How does an antibody grip a surface that mixes charged side chains, exposed backbone and nonpolar patches? This site on a PadR family transcriptional regulator from Micrococcales presents all three, across helices and strands. Polar groups that give up water need new partners, while nonpolar ones need a close fit.

The target sequence is: MVLGFLPLALRGIGSLRVHIDKDLVAASATPLVLGILADGDLHGYAILKRVGELSQGRMQWTDGMLYPLLHRLERNGWVCAEWGVSDAGRKRKHYALTASGREALVQRQAQWDVVADALRQVWNTLQAPGTAGAWA

The starting antibody Fv is: VH: QVQLQQSGAELVRAGSSVKMSCKASGYTFTDAYMNWVKQRPGQGLEWIGYIIPVNGDASYNEKFKGKTTLTVDRSSSTAYMQLRSLTSEDAAVYFCARRPFDYETEPGSYFDSWGQGTTLTVSS VL: DIQMTQTTSSLSASLGDRVTISCRASQDINKFLNWYQQKPDGTVKLLIYYADNLQSGVPSRFSGSGSGTDYSLTISNLEHEDIATYFCQQSDPFSRTFGGGTKLEIK

Modelled complex:
Amino acid sequence: MVLGFLPLALRGIGSLRVHIDKDLVAASATPLVLGILADGDLHGYAILKRVGELSQGRMQWTDGMLYPLLHRLERNGWVCAEWGVSDAGRKRKHYALTASGREALVQRQAQWDVVADALRQVWNTLQAPGTAGAWA
Amino acid sequence: QVQLQQSGAELVRAGSSVKMSCKASGYTFTDAYMNWVKQRPGQGLEWIGYIIPVNGDASYNEKFKGKTTLTVDRSSSTAYMQLRSLTSEDAAVYFCARRPFDYETEPGSYFDSWGQGTTLTVSS
Amino acid sequence: DIQMTQTTSSLSASLGDRVTISCRASQDINKFLNWYQQKPDGTVKLLIYYADNLQSGVPSRFSGSGSGTDYSLTISNLEHEDIATYFCQQSDPFSRTFGGGTKLEIK
Repeated sequence: MVLGFLPLALRGIGSLRVHIDKDLVAASATPLVLGILADGDLHGYAILKRVGELSQGRMQWTDGMLYPLLHRLERNGWVCAEWGVSDAGRKRKHYALTASGREALVQRQAQWDVVADALRQVWNTLQAPGTAGAWA
Repeated sequence: QVQLQQSGAELVRAGSSVKMSCKASGYTFTDAYMNWVKQRPGQGLEWIGYIIPVNGDASYNEKFKGKTTLTVDRSSSTAYMQLRSLTSEDAAVYFCARRPFDYETEPGSYFDSWGQGTTLTVSS
Repeated sequence: DIQMTQTTSSLSASLGDRVTISCRASQDINKFLNWYQQKPDGTVKLLIYYADNLQSGVPSRFSGSGSGTDYSLTISNLEHEDIATYFCQQSDPFSRTFGGGTKLEIK
């Protein structure tokens, strides 16, 4: 049992690079892609670039991860797709968010807010004076 | 074998509404887009829009917004198109047409299967 | 909207002839161009997609070509079953417009 006992102060020290584990990438991939597409229709290469930009290079997605996800989103009806060309003249599939995809994004944002709030409460308890006895 | 079976010819008074159907078979109904196309006599084809059967989301050619409503019944693998406030300009043959999801490397933005068409006549 | 023009609305040819049907787009459509056949009974089928790919089950006497704004459908060795109207259709992403059609008759 790991109780999130990693000291938050150590997490903030220096120039430590945070790598995102596969489980967290998988859990966040859908709302991230839906959110990117809510800002405008994009081809797959542009989505990959946007993920890297938003994470300041800390999330490096591959084609092997992105395209199966986009496929599932199309089968779920959350995105629609058509072939086109990029500015470089290459054939690329273009993806657009559907109305149901926008609804799914809103629901995922709400779920992530619940998770994030719960985690922040636990982590704040780790730093608060007088809470050491609560962990024994 | 993919088949799209459309409902029979309609004769309807101007100002009223009509709803026509397209029953799909030979494939998983939720694994493709369903499109609708209008053909007036002596004129070309006009794309009306599509519906995504898994969730019923529809996208319309701007020209047909307000005129048309696309729906599906997943349990019967049937797509529907309703036209409202009919005028003589709506008298046409209407087709449903499937656009499959394209999982291959070949570009695929085409209608690979068509219904037989439903003729709509509008009377004054 | 992208305008698709088929300047020849009607065309007569003899059995065994080779005919070419032209289609022009108002802008570059990057080979996102399909050809459909509508038989006299009204039935419609796909012949060619992405300018030059032959759909499965379509006879090899049909072929497509073109790029940019200019495309064509060629039918070699015409047969009676080729009596039909032929439509081009652009499918640049999230848009679809059709040409006016070319009616082929065999004299």

All structures and effects on binding here are computed, not measured. Binder residues are marked heavy or light, and numbering is sequential along each chain. Each variant is made from the template, the best design so far.

If you try heavy N55→S + light N30→G, what outcome for binding do you anticipate?

Prediction: An improvement. Heavy S55 still rests against target G77 but gives up the asparagine's hydrogen bonds to that residue and target S100, while light G30 only grazes target V85. Elsewhere, heavy S109 gains a hydrogen bond to target E82, and light F32 reaches target K91. The smaller residues may let neighbouring loops settle closer. This variant becomes the template.

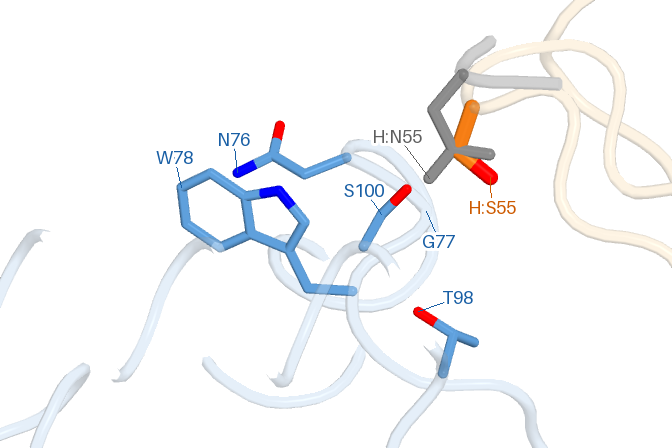
Heavy N55→S is shown near target G77 and S100, with the old side chain gray, the new one orange and target residues blue. In every panel, a dashed line is a polar contact in that particular model; a bond that most other predictions lack is treated as absent in the text.

Can the heavy V54→W + heavy F101→D variant out-bind the template?

Prediction: No, it falls far short, and no reliable binding arrangement emerges. In the template, heavy V54 lies against target N76, and heavy F101 covers target E74 and R75. Tryptophan may be too bulky, and aspartate would replace a ring with a negative charge beside a glutamate.

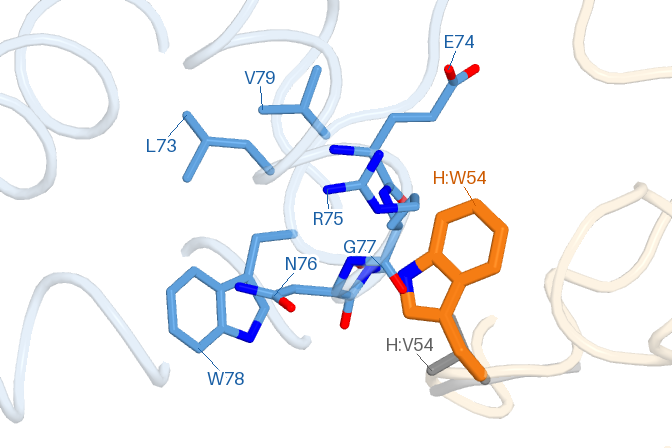
Heavy V54→W is overlaid on the template's pose near target N76.

What is the net effect on binding of light G30→I + light F32→M?

Prediction: A large loss, with the antibody's placement uncertain. Light F32 ordinarily spreads across target W83, G84, V85 and K91. Flexible methionine may replace that flat ring poorly, or isoleucine may crowd the space beside target V85.

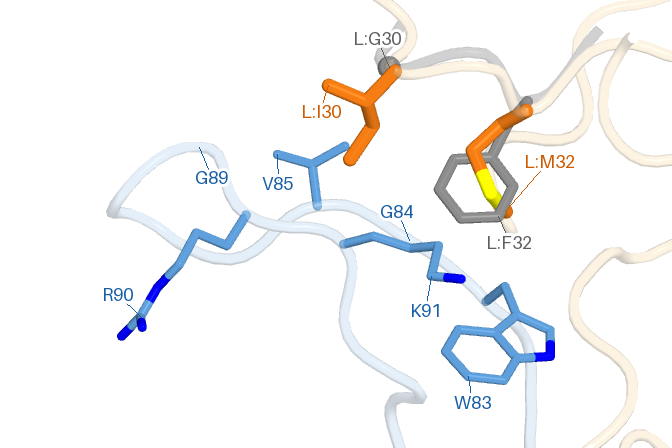
Light G30→I + light F32→M appears with target W83, V85 and K91.

What do you expect from heavy I52→T + heavy F101→Y?

Prediction: A steep decline. Heavy I52 skims target G77, C80 and T98, whereas threonine skims only the cysteine. Heavy Y101 stays against target E74 but loses target R75. The added hydroxyl may displace the ring, though these modest changes do not fully explain so large a drop.

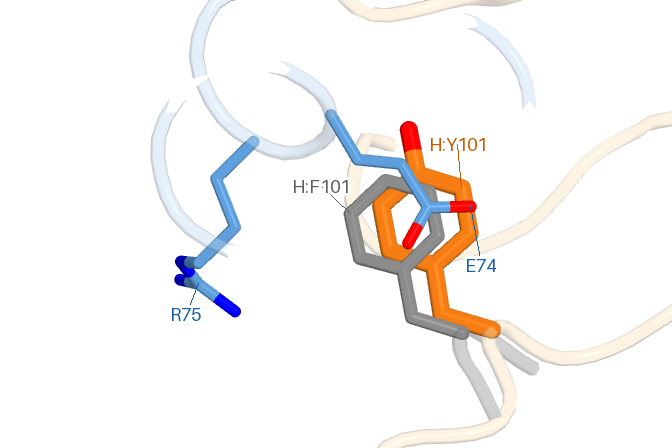
Heavy F101→Y is drawn beside target E74 and R75.

Can heavy Y33→P + heavy Y103→N bind better than the template?

Prediction: No, it does much worse and yields no dependable complex. Heavy Y33 normally lies against target E74 and C80, hydrogen-bonding to that glutamate and the backbone of target A81. Heavy Y103 leans on target H71. Proline cannot supply those hydrogen bonds, and asparagine offers less packing surface, so either could contribute.

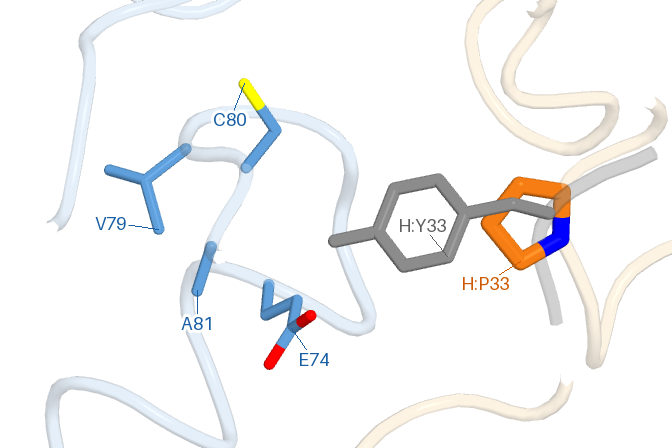
Heavy Y33→P is shown with target E74, C80 and A81.

How does binding change when the template takes heavy Y33→M + heavy V54→Y?

Prediction: A large net loss, with no trustworthy placement. Methionine is hydrophobic but lacks the hydroxyl that heavy Y33 offers target E74 and A81. Tyrosine at heavy 54 may also overfill the space beside target N76.

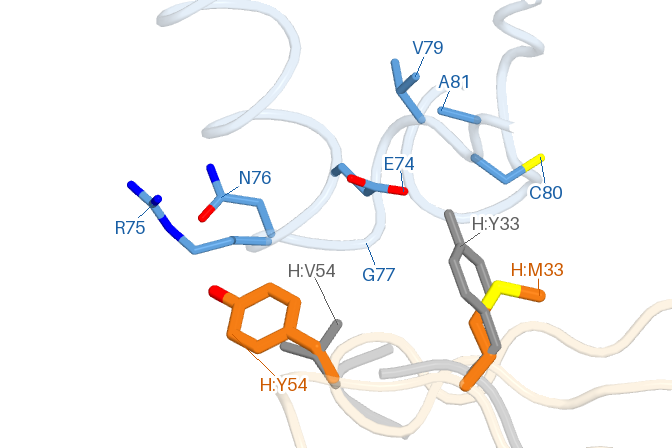
Heavy Y33→M + heavy V54→Y is overlaid on the template's pose near target E74, N76 and C80.

If you try heavy R99→E + light S91→R, what happens to binding?

Prediction: A sharp decline, leaving the complex poorly defined. The template's heavy R99 forms a salt bridge with target E82 and a hydrogen bond to the backbone of target A81. Reversing its charge probably creates repulsion. An arginine at light 91, where serine only brushes target E82 and W83, does not rescue the variant.

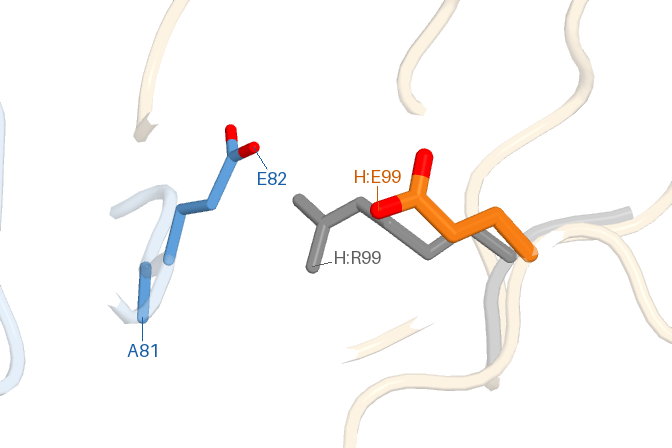
Heavy R99→E is overlaid on the template's pose beside target A81 and E82.

Can the heavy Y33→L + heavy I52→Y variant out-bind the template?

Prediction: No, it falls far behind and finds no convincing fit. Leucine cannot reproduce the hydrogen bonds from heavy Y33 to target E74 and A81. The ring at heavy 52 may be too large where isoleucine just reaches target G77, C80 and T98.

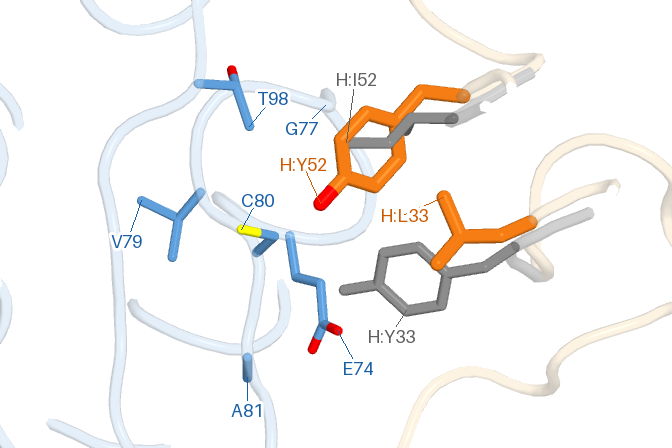
Heavy Y33→L + heavy I52→Y appears with target E74, C80 and T98.

What is the net effect of heavy R99→H + light F32→N?

Prediction: A large loss in binding, with the new contacts uncertain. Histidine is shorter than arginine and mostly neutral, so it is unlikely to preserve the salt bridge to target E82. Small, polar asparagine probably cannot cover target W83 and V85 as light F32 does.

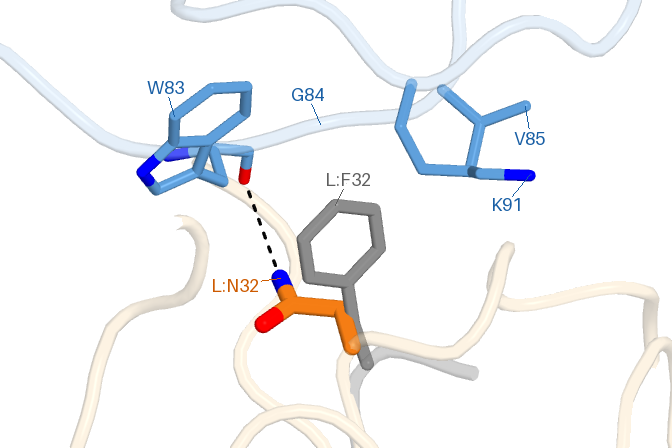
Light F32→N is drawn with target W83, G84, V85 and K91.

What outcome do you anticipate for light F94→L + light R96→Y?

Prediction: A severe decline, without a credible bound arrangement. In the template, light F94 nestles against target C80, A81, E82, H94 and A96, while light R96 pairs with the charge of target E82. Leucine may fill that patch less well, and tyrosine cannot form the salt bridge.

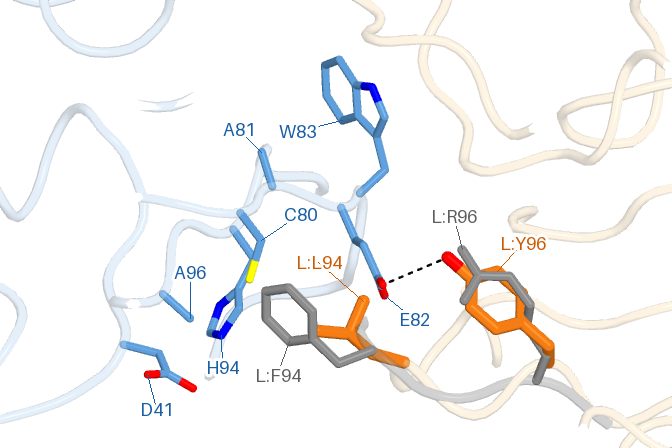
Light F94→L + light R96→Y is shown near target C80, E82 and H94.

Can the light D92→G variant out-bind the template?

Prediction: Yes, it can. Light D92 hardly meets target E82, and glycine makes only glancing contact with target E82, W83 and G84. Light F94 gains packing against target Y95, while heavy P107 loses it against target K91. Removing an acid near a glutamate may ease repulsion, or glycine may relax the loop. The mutation joins the template.

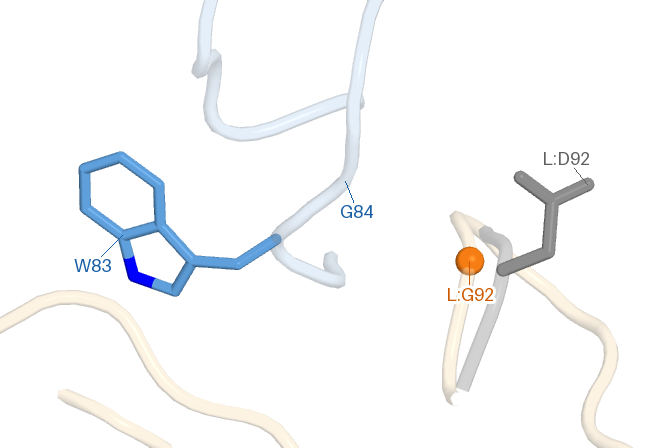
Light D92→G appears beside target W83 and G84.

What is the net effect on binding of heavy T105→K + light S91→H?

Prediction: A net gain. Where serine made only faint contact, light H91 presses against target W83 and hydrogen-bonds to its backbone. Heavy 105 remains at the fringe of that tryptophan before and after. The new contacts suggest a role for histidine, but neither mutation is tested alone. Both are carried forward.

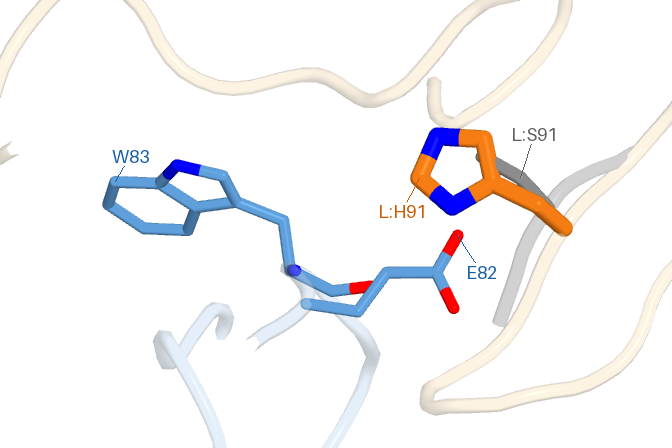
Light S91→H is drawn with target E82 and W83.

If you try heavy E106→R + light G30→V, what do you expect?

Prediction: Essentially no change. Heavy 106 scarcely reaches target W83 with either charge. Light V30 fits more closely against target V85 and K91 than glycine does, yet the variant gains nothing overall, so added contact need not mean better predicted binding. The template stays as it is.

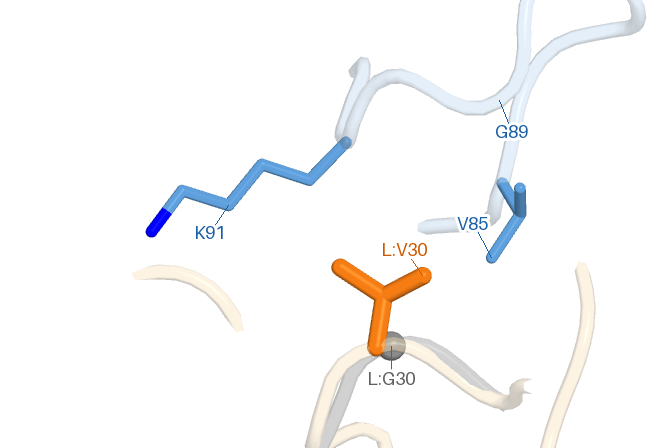
Light G30→V is shown near target V85 and K91.

Can light H91→A + light F94→Y bind better than the template?

Prediction: No, it falls short. Alanine loses the histidine's packing and hydrogen bond at target W83. Light Y94 leaves the patch around target C80 and H94 and merely grazes target D41, perhaps because its hydroxyl fits poorly there. The salt bridge between heavy R99 and target E82 also disappears.

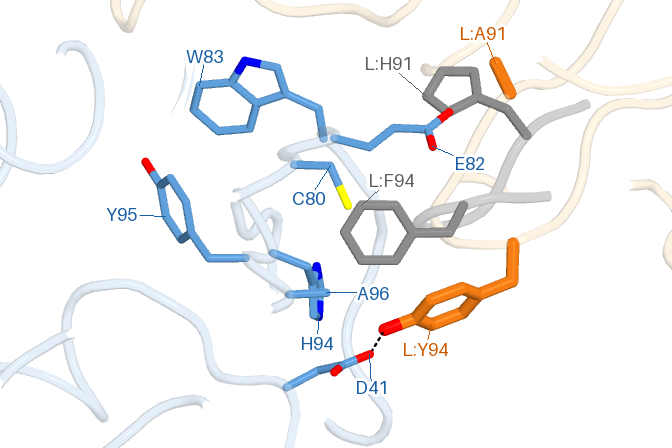
Light H91→A + light F94→Y appears with target D41, E82, W83 and H94.

How does binding change when the template takes heavy Y33→A?

Prediction: A large net loss. Alanine makes no lasting contact where tyrosine engaged target E74, C80 and A81. Heavy R99 also loses its hydrogen bond to target A81, and heavy F101 comes away from target E74 and R75. This lone mutation isolates the tyrosine's importance and suggests that it steadies its neighbours too.

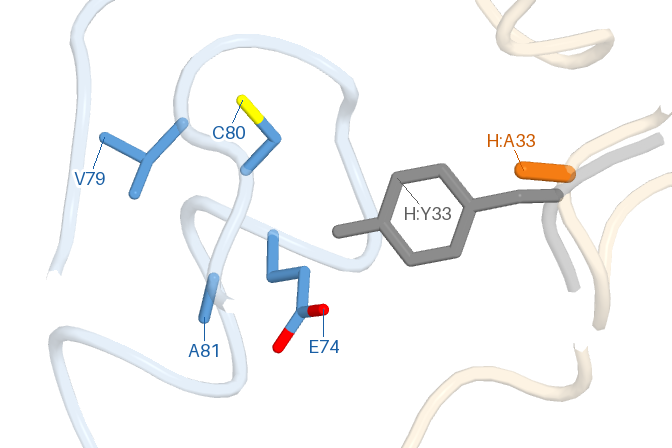
Heavy Y33→A is drawn with target E74, C80 and A81.

What outcome do you anticipate for heavy S55→P + light F32→Y?

Prediction: A steep decline. Heavy P55 keeps contact with target G77 and adds target S100, while light Y32 covers the same residues as phenylalanine. Heavy Y50 gains packing against target C80, and heavy V54 loses target N76. These contacts do not explain the drop, though loop strain from proline or a poorly accommodated hydroxyl might.

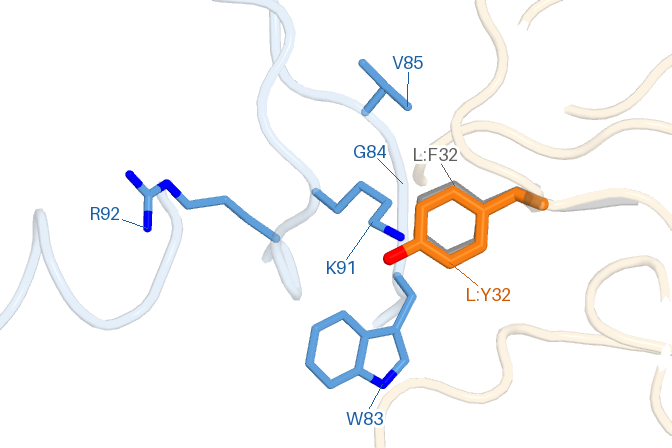
Light F32→Y is shown beside target W83, G84, V85 and K91.

The best design overall carries heavy N55→S + heavy T105→K + light N30→G + light S91→H + light D92→G. It is predicted to bind far better than the start, and its interface is modelled with confidence.

Its sequence is: VH: QVQLQQSGAELVRAGSSVKMSCKASGYTFTDAYMNWVKQRPGQGLEWIGYIIPVSGDASYNEKFKGKTTLTVDRSSSTAYMQLRSLTSEDAAVYFCARRPFDYEKEPGSYFDSWGQGTTLTVSS VL: DIQMTQTTSSLSASLGDRVTISCRASQDIGKFLNWYQQKPDGTVKLLIYYADNLQSGVPSRFSGSGSGTDYSLTISNLEHEDIATYFCQQHGPFSRTFGGGTKLEIK

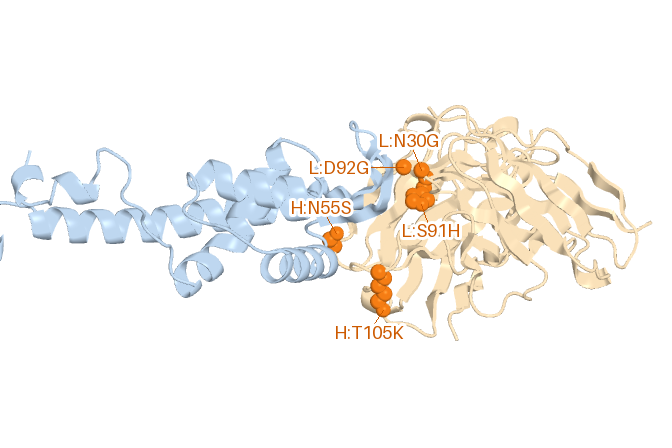
The whole final complex shows the target in pale blue and the binder in pale orange, with side chains that differ from the start as orange spheres.

The predictions favor a binder that combines aromatic packing with hydrogen bonds to the backbone of the strand around target E82. The clearest preference is tyrosine at heavy 33, offering a ring and a hydroxyl to target E74, C80 and A81. Glycine is also preferred to aspartate at light 92.

Other preferences are less certain because they rest on paired mutations. The predictions favor arginines at heavy 99 and light 96 to meet target E82, and histidine at light 91 against target W83. They favor phenylalanine at light 32 over target W83 to V85, at light 94 near target C80 and H94, and at heavy 101 across target E74 and R75. Heavy D31 and heavy D57, never varied, supply polar partners for target R75 and for target T98 and S100, respectively.

Compact residues appear to suit heavy 52, 54 and 55, while light 30 and heavy 106 seem to allow some variation. The changes to avoid, on these predictions, are acids facing target E74 or E82, bulky rings at heavy 52 or 54, proline at heavy 55, and replacement of the interface phenylalanines, even by tyrosine.